Mutating an antibody Fv against a Thermobifida cellulosilytica domain

The target is a maltogenic amylase-like C-terminal domain-containing protein from Thermobifida cellulosilytica, possibly just one domain of it. The site spans several strands and their neighbouring loops, with a mix of aromatic, aliphatic and charged side chains.

Target sequence: MIGVRREHPAFGVGDYTELDSSNPSVLAFARRHATPEGEDVVVCVNNLSRFPQPVEVRLPAREGDVPVELTGGVAFPAVGEQALYRLTLPGYGFYWFAIRSSEVTP

Starting Fv: VH: EVQLVQSGAEVKKPGSSVKVSCKASGYTYDFRLMHWVRQAPGQGLEWIGYIVIGVSKAKYAQKFQGRVTLTSDKSTSTAYMELSSLRSEDTAVYYCARADDDDPDKLVWGQGTTVTVSS VL: DIQMTQSPSSLSASVGDRVTITCRASEHVDIYVSWYQQKPGKVPKLLIYNADNLEEGVPSRFSGSGSGTDFTLTISSLQPEDVATYYCQHSYDLTLTFGQGTRLEIK

A model of the two together, with the target as the first chain:
């Protein structure tokens, strides 16, 4: 967690926006930060419950954008219609994604 | 082990507001819940609400909706509870509580802050 | 909202007696019930967590049991220092919900 924060400027300094989440136990938000190359967006999806929780989140992304999970650098499936994104998180689990238009090839 | 240290006792008049602080020892992780609980003299423990540390999201018990505001300041590891339009029945000891860093099934409690509302 | 109902609201017992306090949740809360002891002017003290786990430093005369909706705190042999109010509490969801408390006194 601390290493991810240091490597991605939007994580600590970007504008905060809460995202639509289908599950009240799952907090989803985005931070945005303008850079010379465009806009950095980090999406944080956090399970506040001790139980595994499914969630559907509307991502601040366009159809075809690829979320990159920040801990492992793993590309996740491209965003579909309406930017709805389904995840299942373990108890207290989280996903943090970088969203960059045209940066990642799936 | 985290320790929670609360601000000192307050004496208030009806209709005024009170703001209680709760400072956590050590470093503060994002997305921990800080709960607030009160206890009127001779009464049981009553949950007020929680704030999610690191963001401005809070949930309030229905009884307190509209009169309580929970906030936090991550840079100082401090959570705040503000209760407005005070009445005599708000006289109570107010506690902050959160999960232990090492065992999230256990709560760690602040020492309590006595708020007395009298005319 | 899930409610916690304790029984009895108060009781008197003699030193050496076995004391039982019950707590019923209005909905299933699995094992996620804690028991607290509170003496006047003090913060609540954790005795039991996750229904039956004894907190470190708590005397072995205290025990807990139950799952689902019905939970029990037992003091096997009451001591004078056990005079207190006892609370059950669930954390099954993100809220904290307490029973109304059971005041325990020595006859």
């Amino acid at each position: 967690m601390i290493g991810v924060r240091r490597e991605h400027p939007a994580f600590g300094v970007g504008d905060y926006t809460e995202l639509d989440s289908s599950n009240p136990s799952v907090l989803a938000f985005a931070r945005r930060h303008a850079t010379p190359e465009g806009e950095d967006v980090v999406v944080c999806v956090n399970n506040l419950s001790r139980f595994p929780q499914p969630v559907e989140v509307r991502l601040p992304a366009r159809e075809g954008d690829v979320p990159v999970e920040l801990t492992g650098g793993v590309a996740f499936p491209a965003v579909g219609e309406q930017a709805l994104y389904r995840l299942t998180l373990p108890g207290y689990g989280f996903y943090w994604f970088a969203i960059r238009s045209s940066e990642v090839t799936p | 082990e985290v320790q929670l240290v609360q601000s000192g006792a307050e004496v208030k008049k009806p209709g005024s507001s009170v703001k209680v602080s709760c400072k956590a020892s050590g470093y503060t992780y994002d997305f921990r819940l800080m709960h607030w609980v009160r206890q009127a003299p001779g009464q049981g423990l009553e949950w007020i609400g929680y704030i999610v540390i690191g963001v401005s999201k809070a949930k309030y018990a229905q009884k307190f909706q509209g009169r309580v505001t929970l906030t936090s300041d991550k840079s100082t590891s401090t959570a705040y509870m503000e209760l407005s339009s005070l009445r005599s029945e708000d006289t109570a000891v107010y506690y902050c509580a959160r999960a232990d860093d090492d065992d999230p099934d256990k709560l760690v409690w602040g020492q309590g802050t006595t708020v007395t509302v009298s005319s | 909202d899930i409610q916690m109902t304790q029984s009895p609201s108060s009781l008197s017992a003699s030193v050496g007696d076995r004391v039982t306090i019950t707590c019923r949740a209005s909905e299933h809360v699995d094992i996620y019930v804690s028991w607290y002891q509170q003496k006047p002017g003090k913060v609540p003290k954790l005795l039991i967590y996750n229904a039956d786990n004894l907190e470190e430093g708590v005397p072995s005369r205290f025990s807990g049991s139950g799952s689902g909706t019905d939970f029990t705190l037992t003091i096997s042999s009451l001591q004078p220092e056990d005079v207190a109010t006892y609370y059950c509490q669930h954390s099954y969801d993100l809220t904290l919900t307490f029973g109304q408390g059971t005041r325990l006194e020595i006859k």

HC and LC mark the binder's heavy and light chains, each numbered sequentially rather than by an antibody scheme. Nothing here is assayed: all structures and effects on binding are model predictions. Each variant is compared with the parent sequence, meaning the best design so far, and its mutations are dropped unless I say they are kept.

Mutating LC tyrosine 32 to methionine is predicted to destabilize the complex severely. In the parent, this CDR-L1 ring lies against target Arg50 and Phe51, while the variant cannot be placed reliably. The ring may be helping to hold that target loop in this background.

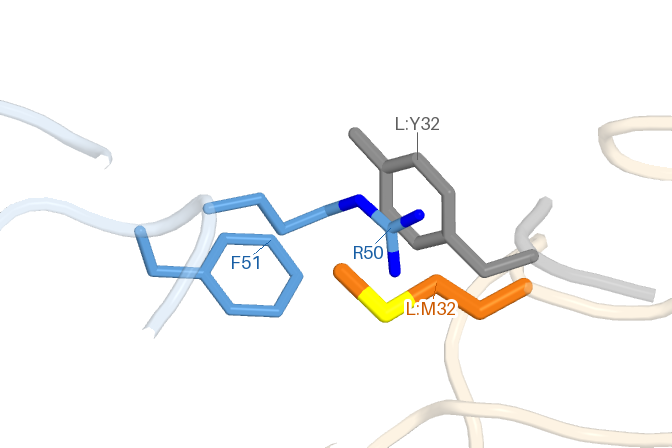
LC tyrosine 32 to methionine, laid onto the parent's pose by target Arg50 and Phe51, with the old side chain gray, the new one orange and target residues blue. Dashes in these pictures mark polar contacts in a single prediction; the text follows the consensus of the predictions, so the two can differ.

With HC proline 104 to lysine, predicted affinity is essentially unchanged. Both residues rest against target Tyr92 from CDR-H3, so lysine's aliphatic stem can apparently stand in for the proline ring.

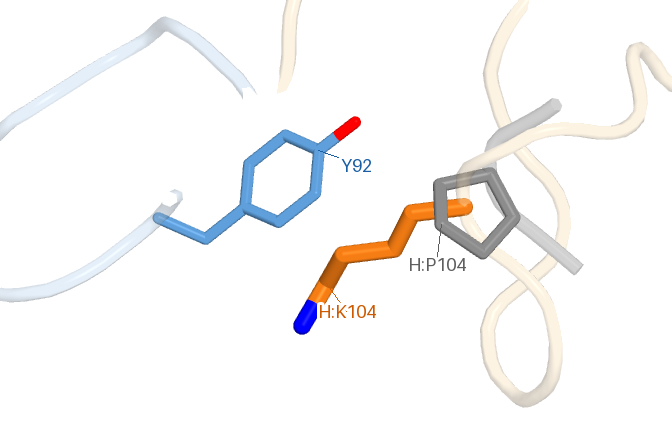
HC proline 104 to lysine, beside target Tyr92.

Combining LC tyrosine 32 to leucine with LC leucine 94 to valine is expected to reduce affinity greatly. The parent's LC Leu94 touches target Leu48 and Ser49, so both mutations alter contacts with the same loop. No dependable pose emerges, and either could be responsible.

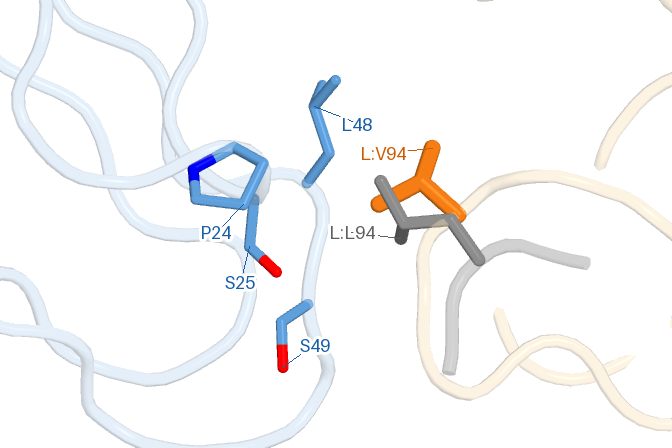
LC leucine 94 to valine, near target Pro24, Ser25, Leu48 and Ser49.

LC serine 91 to alanine leaves predicted affinity about level. Serine hydrogen bonds to target Arg50, whereas alanine has no consistent contact, which suggests that those bonds contribute little overall.

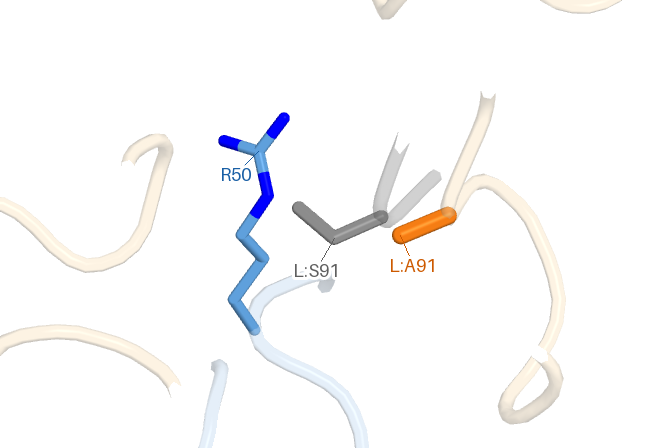
LC serine 91 to alanine, beside target Arg50.

When HC valine 55 to leucine, HC lysine 57 to phenylalanine and LC tyrosine 32 to glutamine come together, predicted affinity decreases sharply. HC Val55 normally sits on target Tyr16 and Phe29, and HC Lys57 forms a salt bridge with target Glu18. Phenylalanine cannot make that bridge, but with the LC ring also gone and no trustworthy pose, the cause stays open.

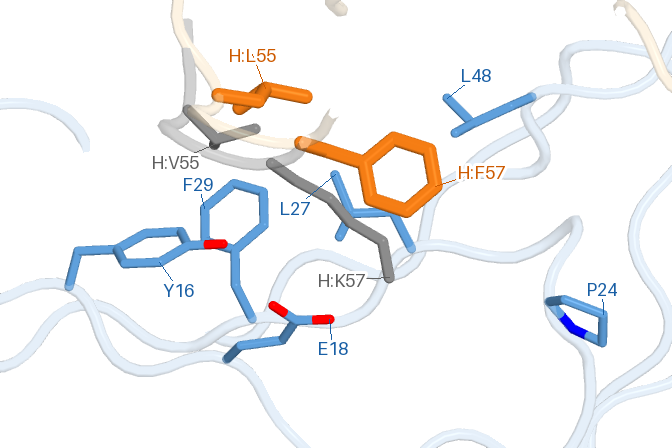
HC valine 55 to leucine and lysine 57 to phenylalanine, overlaid on the parent's pose near target Tyr16, Glu18, Leu27 and Phe29.

LC serine 91 to aspartate is predicted to stabilize the complex. A salt bridge to target Arg50 replaces serine's hydrogen bonds. Elsewhere, HC Leu33 gains contact with target Leu48, and LC Tyr32 loses its contact with target Arg50. Since alanine makes little difference here, the benefit probably comes from pairing a negative charge with the arginine. This variant becomes the parent sequence.

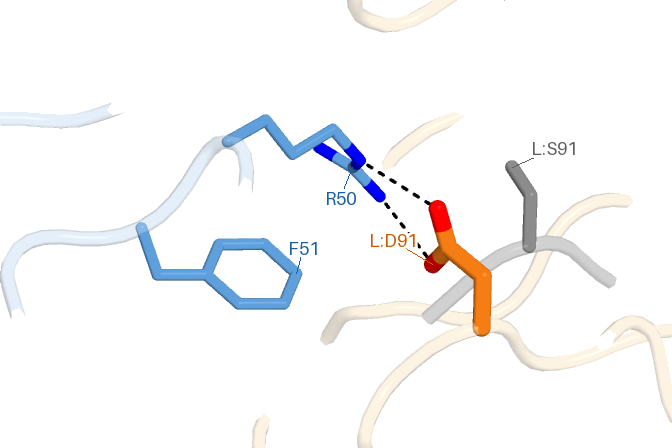
LC serine 91 to aspartate, with target Arg50 and Phe51.

HC lysine 57 to glutamate plus HC proline 104 to methionine brings a large decrease in predicted affinity, and no reliable pose. The lysine lies along target Leu27 and pairs with target Glu18, so reversing its charge plausibly creates repulsion. The change next to target Tyr92 at HC 104 could also contribute.

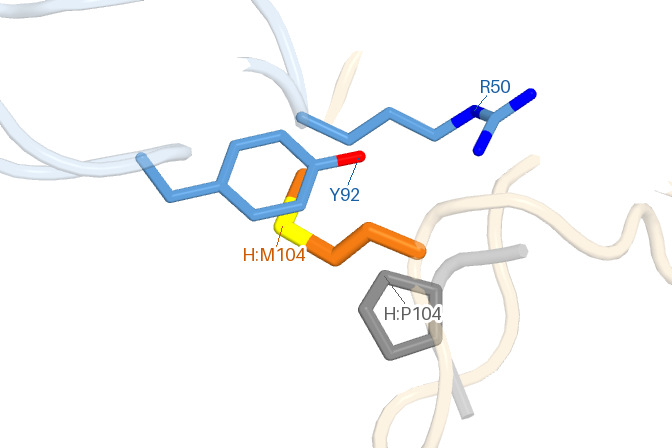
HC proline 104 to methionine, superimposed on the parent's pose near target Arg50 and Tyr92.

Pairing HC alanine 99 to leucine with LC leucine 94 to glycine is expected to reduce affinity drastically. HC Ala99 only grazes target Tyr92, while LC Leu94 covers target Ser25, Leu48 and Ser49. Glycine would give up that cover and the new leucine might crowd its surroundings, but the variant's placement is too uncertain to tell.

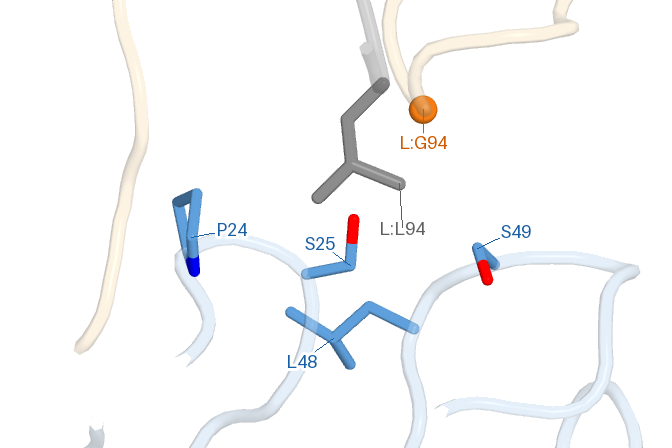
LC leucine 94 to glycine, facing target Pro24, Ser25, Leu48 and Ser49.

On changing HC phenylalanine 31 to tryptophan, predicted affinity decreases. Either ring contacts target Phe29, Asn46 and Trp96, and the variant even adds contacts from HC Ala99 to target Tyr92 and from HC Asp105 to target Arg50. The contacts do not explain the loss, though the larger ring may fit less comfortably.

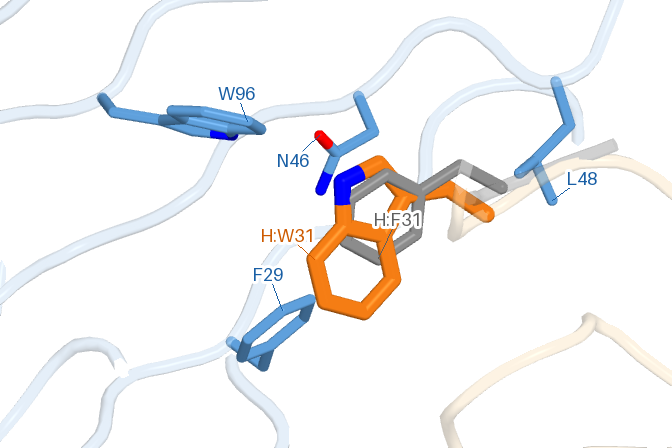
HC phenylalanine 31 to tryptophan, among target Phe29, Asn46, Leu48 and Trp96.

HC leucine 33 to lysine is predicted to destabilize the complex. Lysine keeps the contact with target Leu48 and adds a hydrogen bond to its backbone, but the pose shifts. New packing appears on target Leu27 and Arg50, while HC Lys74 approaches the like-charged target Arg31. That repulsion, or the cost of putting a charge against a hydrophobic residue, may outweigh the gains.

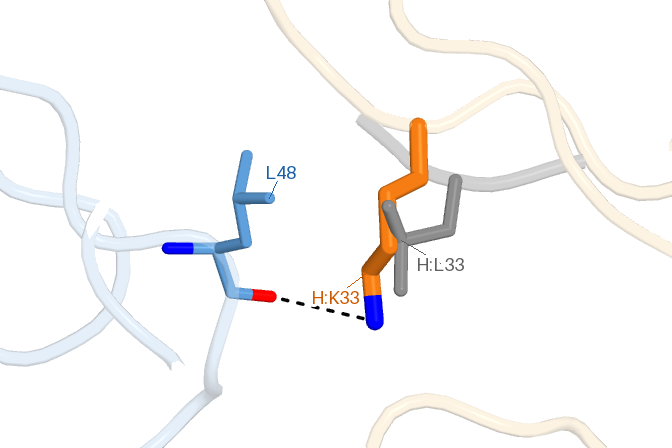
HC leucine 33 to lysine, next to target Leu48.

For HC arginine 32 to tyrosine with LC asparagine 50 to tyrosine, predicted affinity decreases steeply. In the parent, the arginine leans on target Tyr92 and the asparagine hydrogen bonds to target Arg50. The rings may be too bulky, but there is no credible pose to check this against.

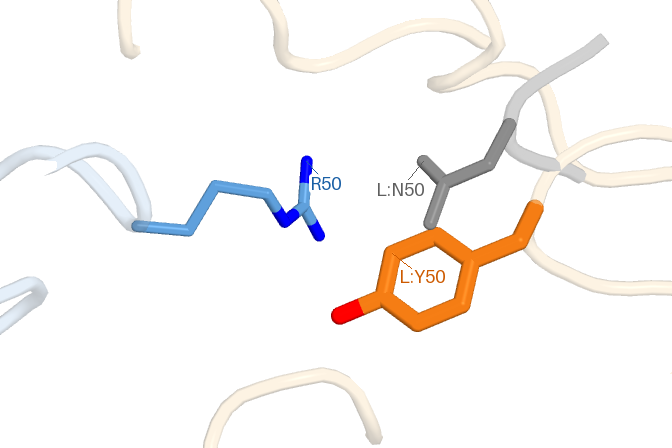
LC asparagine 50 to tyrosine, beside target Arg50.

HC phenylalanine 31 to glutamine together with LC tyrosine 32 to methionine is expected to enhance affinity. Glutamine still touches target Phe29, loses target Trp96 and makes a backbone hydrogen bond with target Asn46. Methionine keeps the contact with target Phe51, which LC Ile31 now joins. The same methionine is very costly in the starting design, so context matters. Perhaps LC Asp91 now secures target Arg50 and makes the ring dispensable. Neither mutation can be credited alone, and both enter the parent sequence.

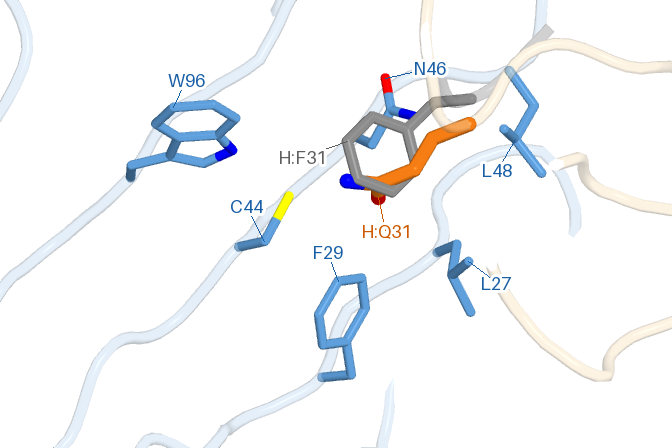
HC phenylalanine 31 to glutamine, near target Phe29, Asn46, Leu48 and Trp96.

A variant carrying HC glutamine 31 to phenylalanine, HC glycine 54 to leucine and HC alanine 99 to proline is predicted to stabilize the complex. In a shifted pose, the restored phenylalanine contacts target Phe29, Asn46, Phe94 and Trp96 and retains the backbone hydrogen bond. Where glycine only brushes target Arg31, leucine reaches target Tyr16, Phe29 and Trp96, and proline settles against target Tyr92.

HC Tyr27 and Tyr29 also pick up target Ile2 and Phe94, respectively. HC Arg32 trades packing on target Tyr92 for a bond to its backbone, and HC Val52 leaves target Leu48. Fuller coverage of the aromatic surface is a likely explanation, though the individual shares are unknown. All three mutations are kept.

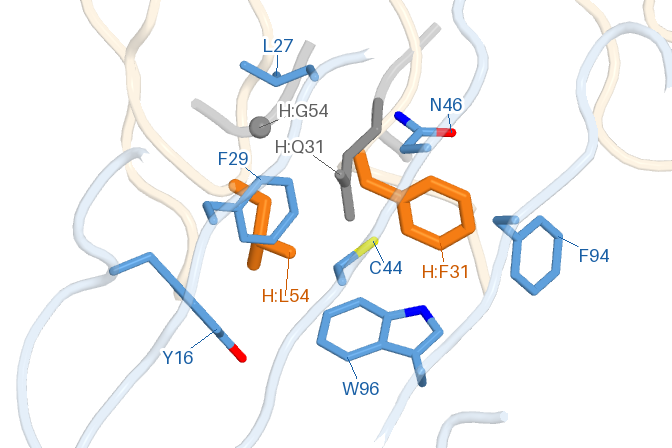
HC glutamine 31 to phenylalanine and glycine 54 to leucine, with target Tyr16, Phe29, Asn46, Phe94 and Trp96.

HC phenylalanine 31 to isoleucine, LC aspartate 30 to alanine and LC aspartate 91 to asparagine are jointly expected to reduce affinity heavily. They remove the ring on the aromatic patch, a side chain touching target Phe51 and the charge paired with target Arg50. Any of these losses might explain why the model finds no convincing arrangement.

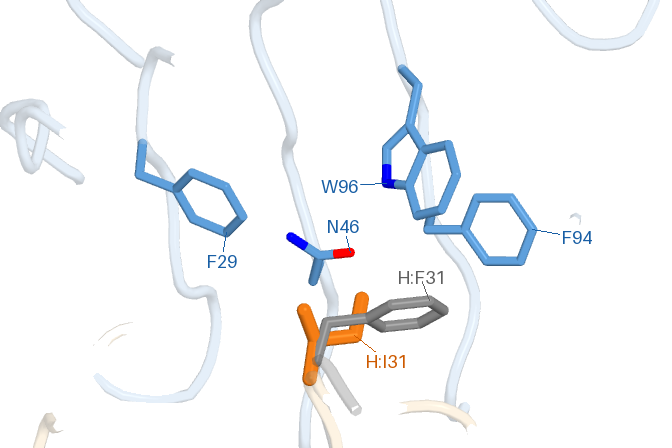
HC phenylalanine 31 to isoleucine, among target Phe29, Asn46, Phe94 and Trp96.

With HC arginine 32 to isoleucine and LC aspartate 30 to leucine, predicted affinity decreases. Isoleucine rests on target Tyr92 without the bond to its backbone, and leucine loses target Phe51, although LC Asn50 picks it up. HC Tyr27 and Tyr29 lose their contacts and HC Phe31 its hydrogen bond, suggesting that CDR-H1 sits less snugly.

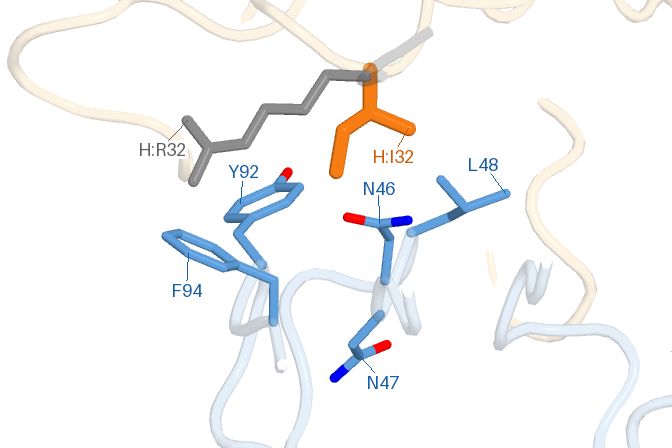
HC arginine 32 to isoleucine, near target Asn46, Leu48, Tyr92 and Phe94.

Introducing HC tyrosine 27 to phenylalanine, HC leucine 54 to serine and LC aspartate 30 to leucine is predicted to destabilize the complex strongly. HC 27 loses target Ile2, and serine merely skims target Phe29 and Arg31, while LC Leu30 stays on target Phe51 this time. Hydrogen bonds to target Asn46 and Gly14 also vanish, as does HC Lys57's contact with target Leu27. Uncovering the aromatic patch is one plausible cause among several.

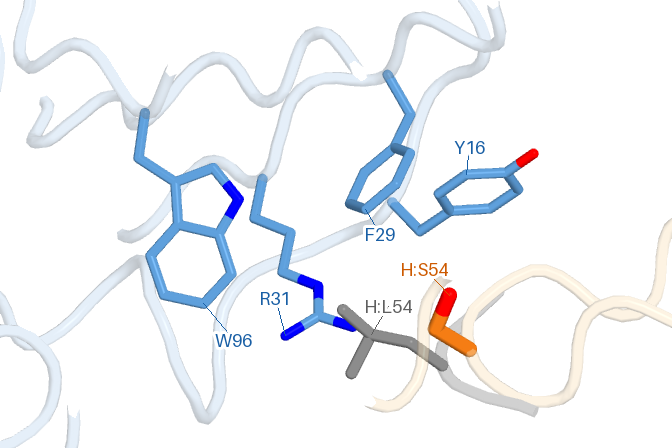
HC leucine 54 to serine, facing target Tyr16, Phe29, Arg31 and Trp96.

HC arginine 32 to aspartate, HC proline 99 to arginine and LC methionine 32 to tyrosine together give a large decrease in predicted affinity. Aspartate loses the bond to the backbone of target Tyr92, and HC Pro104 loses its own hydrogen bond to that residue. The other two mutated positions keep their partners, and LC Tyr92 replaces LC Asp30 against target Phe51. Weaker bonding around target Tyr92 may be responsible, but no single mutation is isolated.

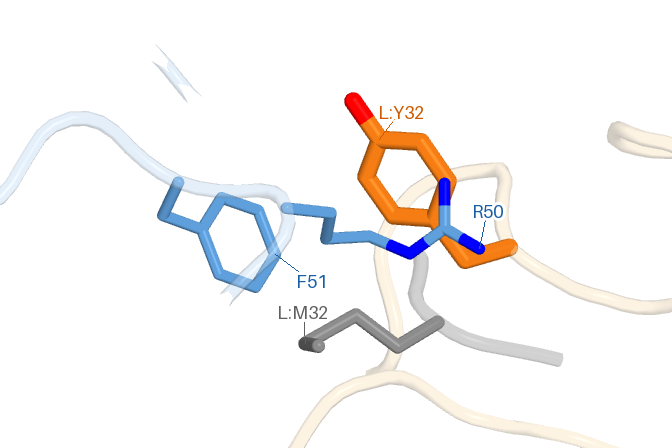
LC methionine 32 to tyrosine, beside target Arg50 and Phe51.

The best design overall therefore carries HC Leu54, HC Pro99, LC Met32 and LC Asp91, with HC Phe31 restored. Its predicted affinity is far above that of the start, and its modelled interface is moderately confident.

Best design: VH: EVQLVQSGAEVKKPGSSVKVSCKASGYTYDFRLMHWVRQAPGQGLEWIGYIVILVSKAKYAQKFQGRVTLTSDKSTSTAYMELSSLRSEDTAVYYCARPDDDDPDKLVWGQGTTVTVSS VL: DIQMTQSPSSLSASVGDRVTITCRASEHVDIMVSWYQQKPGKVPKLLIYNADNLEEGVPSRFSGSGSGTDFTLTISSLQPEDVATYYCQHDYDLTLTFGQGTRLEIK

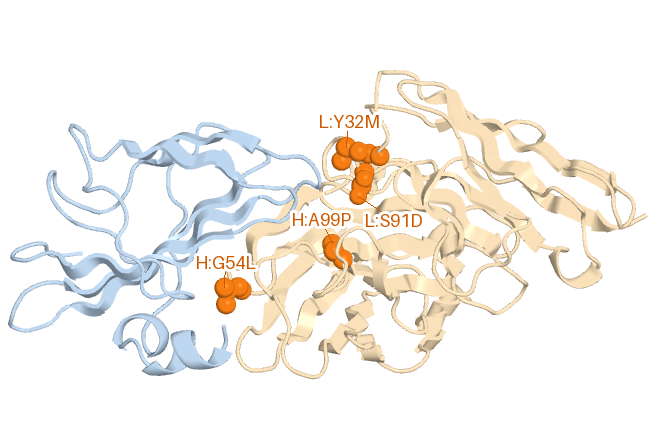
The whole final complex, with the target pale blue, the binder pale orange and side chains that differ from the start as orange spheres.

The predictions favor hydrophobic cover over target Tyr16, Phe29, Phe94 and Trp96, supplied by HC Phe31, Leu54 and Val55, with HC Leu33 and LC Leu94 on target Leu48. They also favor complementary charges: LC Asp91 and HC Asp105 for target Arg50, HC Lys57 for target Glu18, and HC Lys74 for target Asp15. Target Tyr92 is held by packing and backbone hydrogen bonds involving HC Arg32, Pro99 and Pro104, while target Phe51 takes tyrosine or methionine at LC 32, depending on the background.

Single mutations argue against tryptophan at HC 31 and lysine at HC 33. With less certainty, the combined variants argue against shrinking HC Leu54 or LC Leu94, replacing HC Arg32, or giving up the charge pairs at HC 57 and LC 91.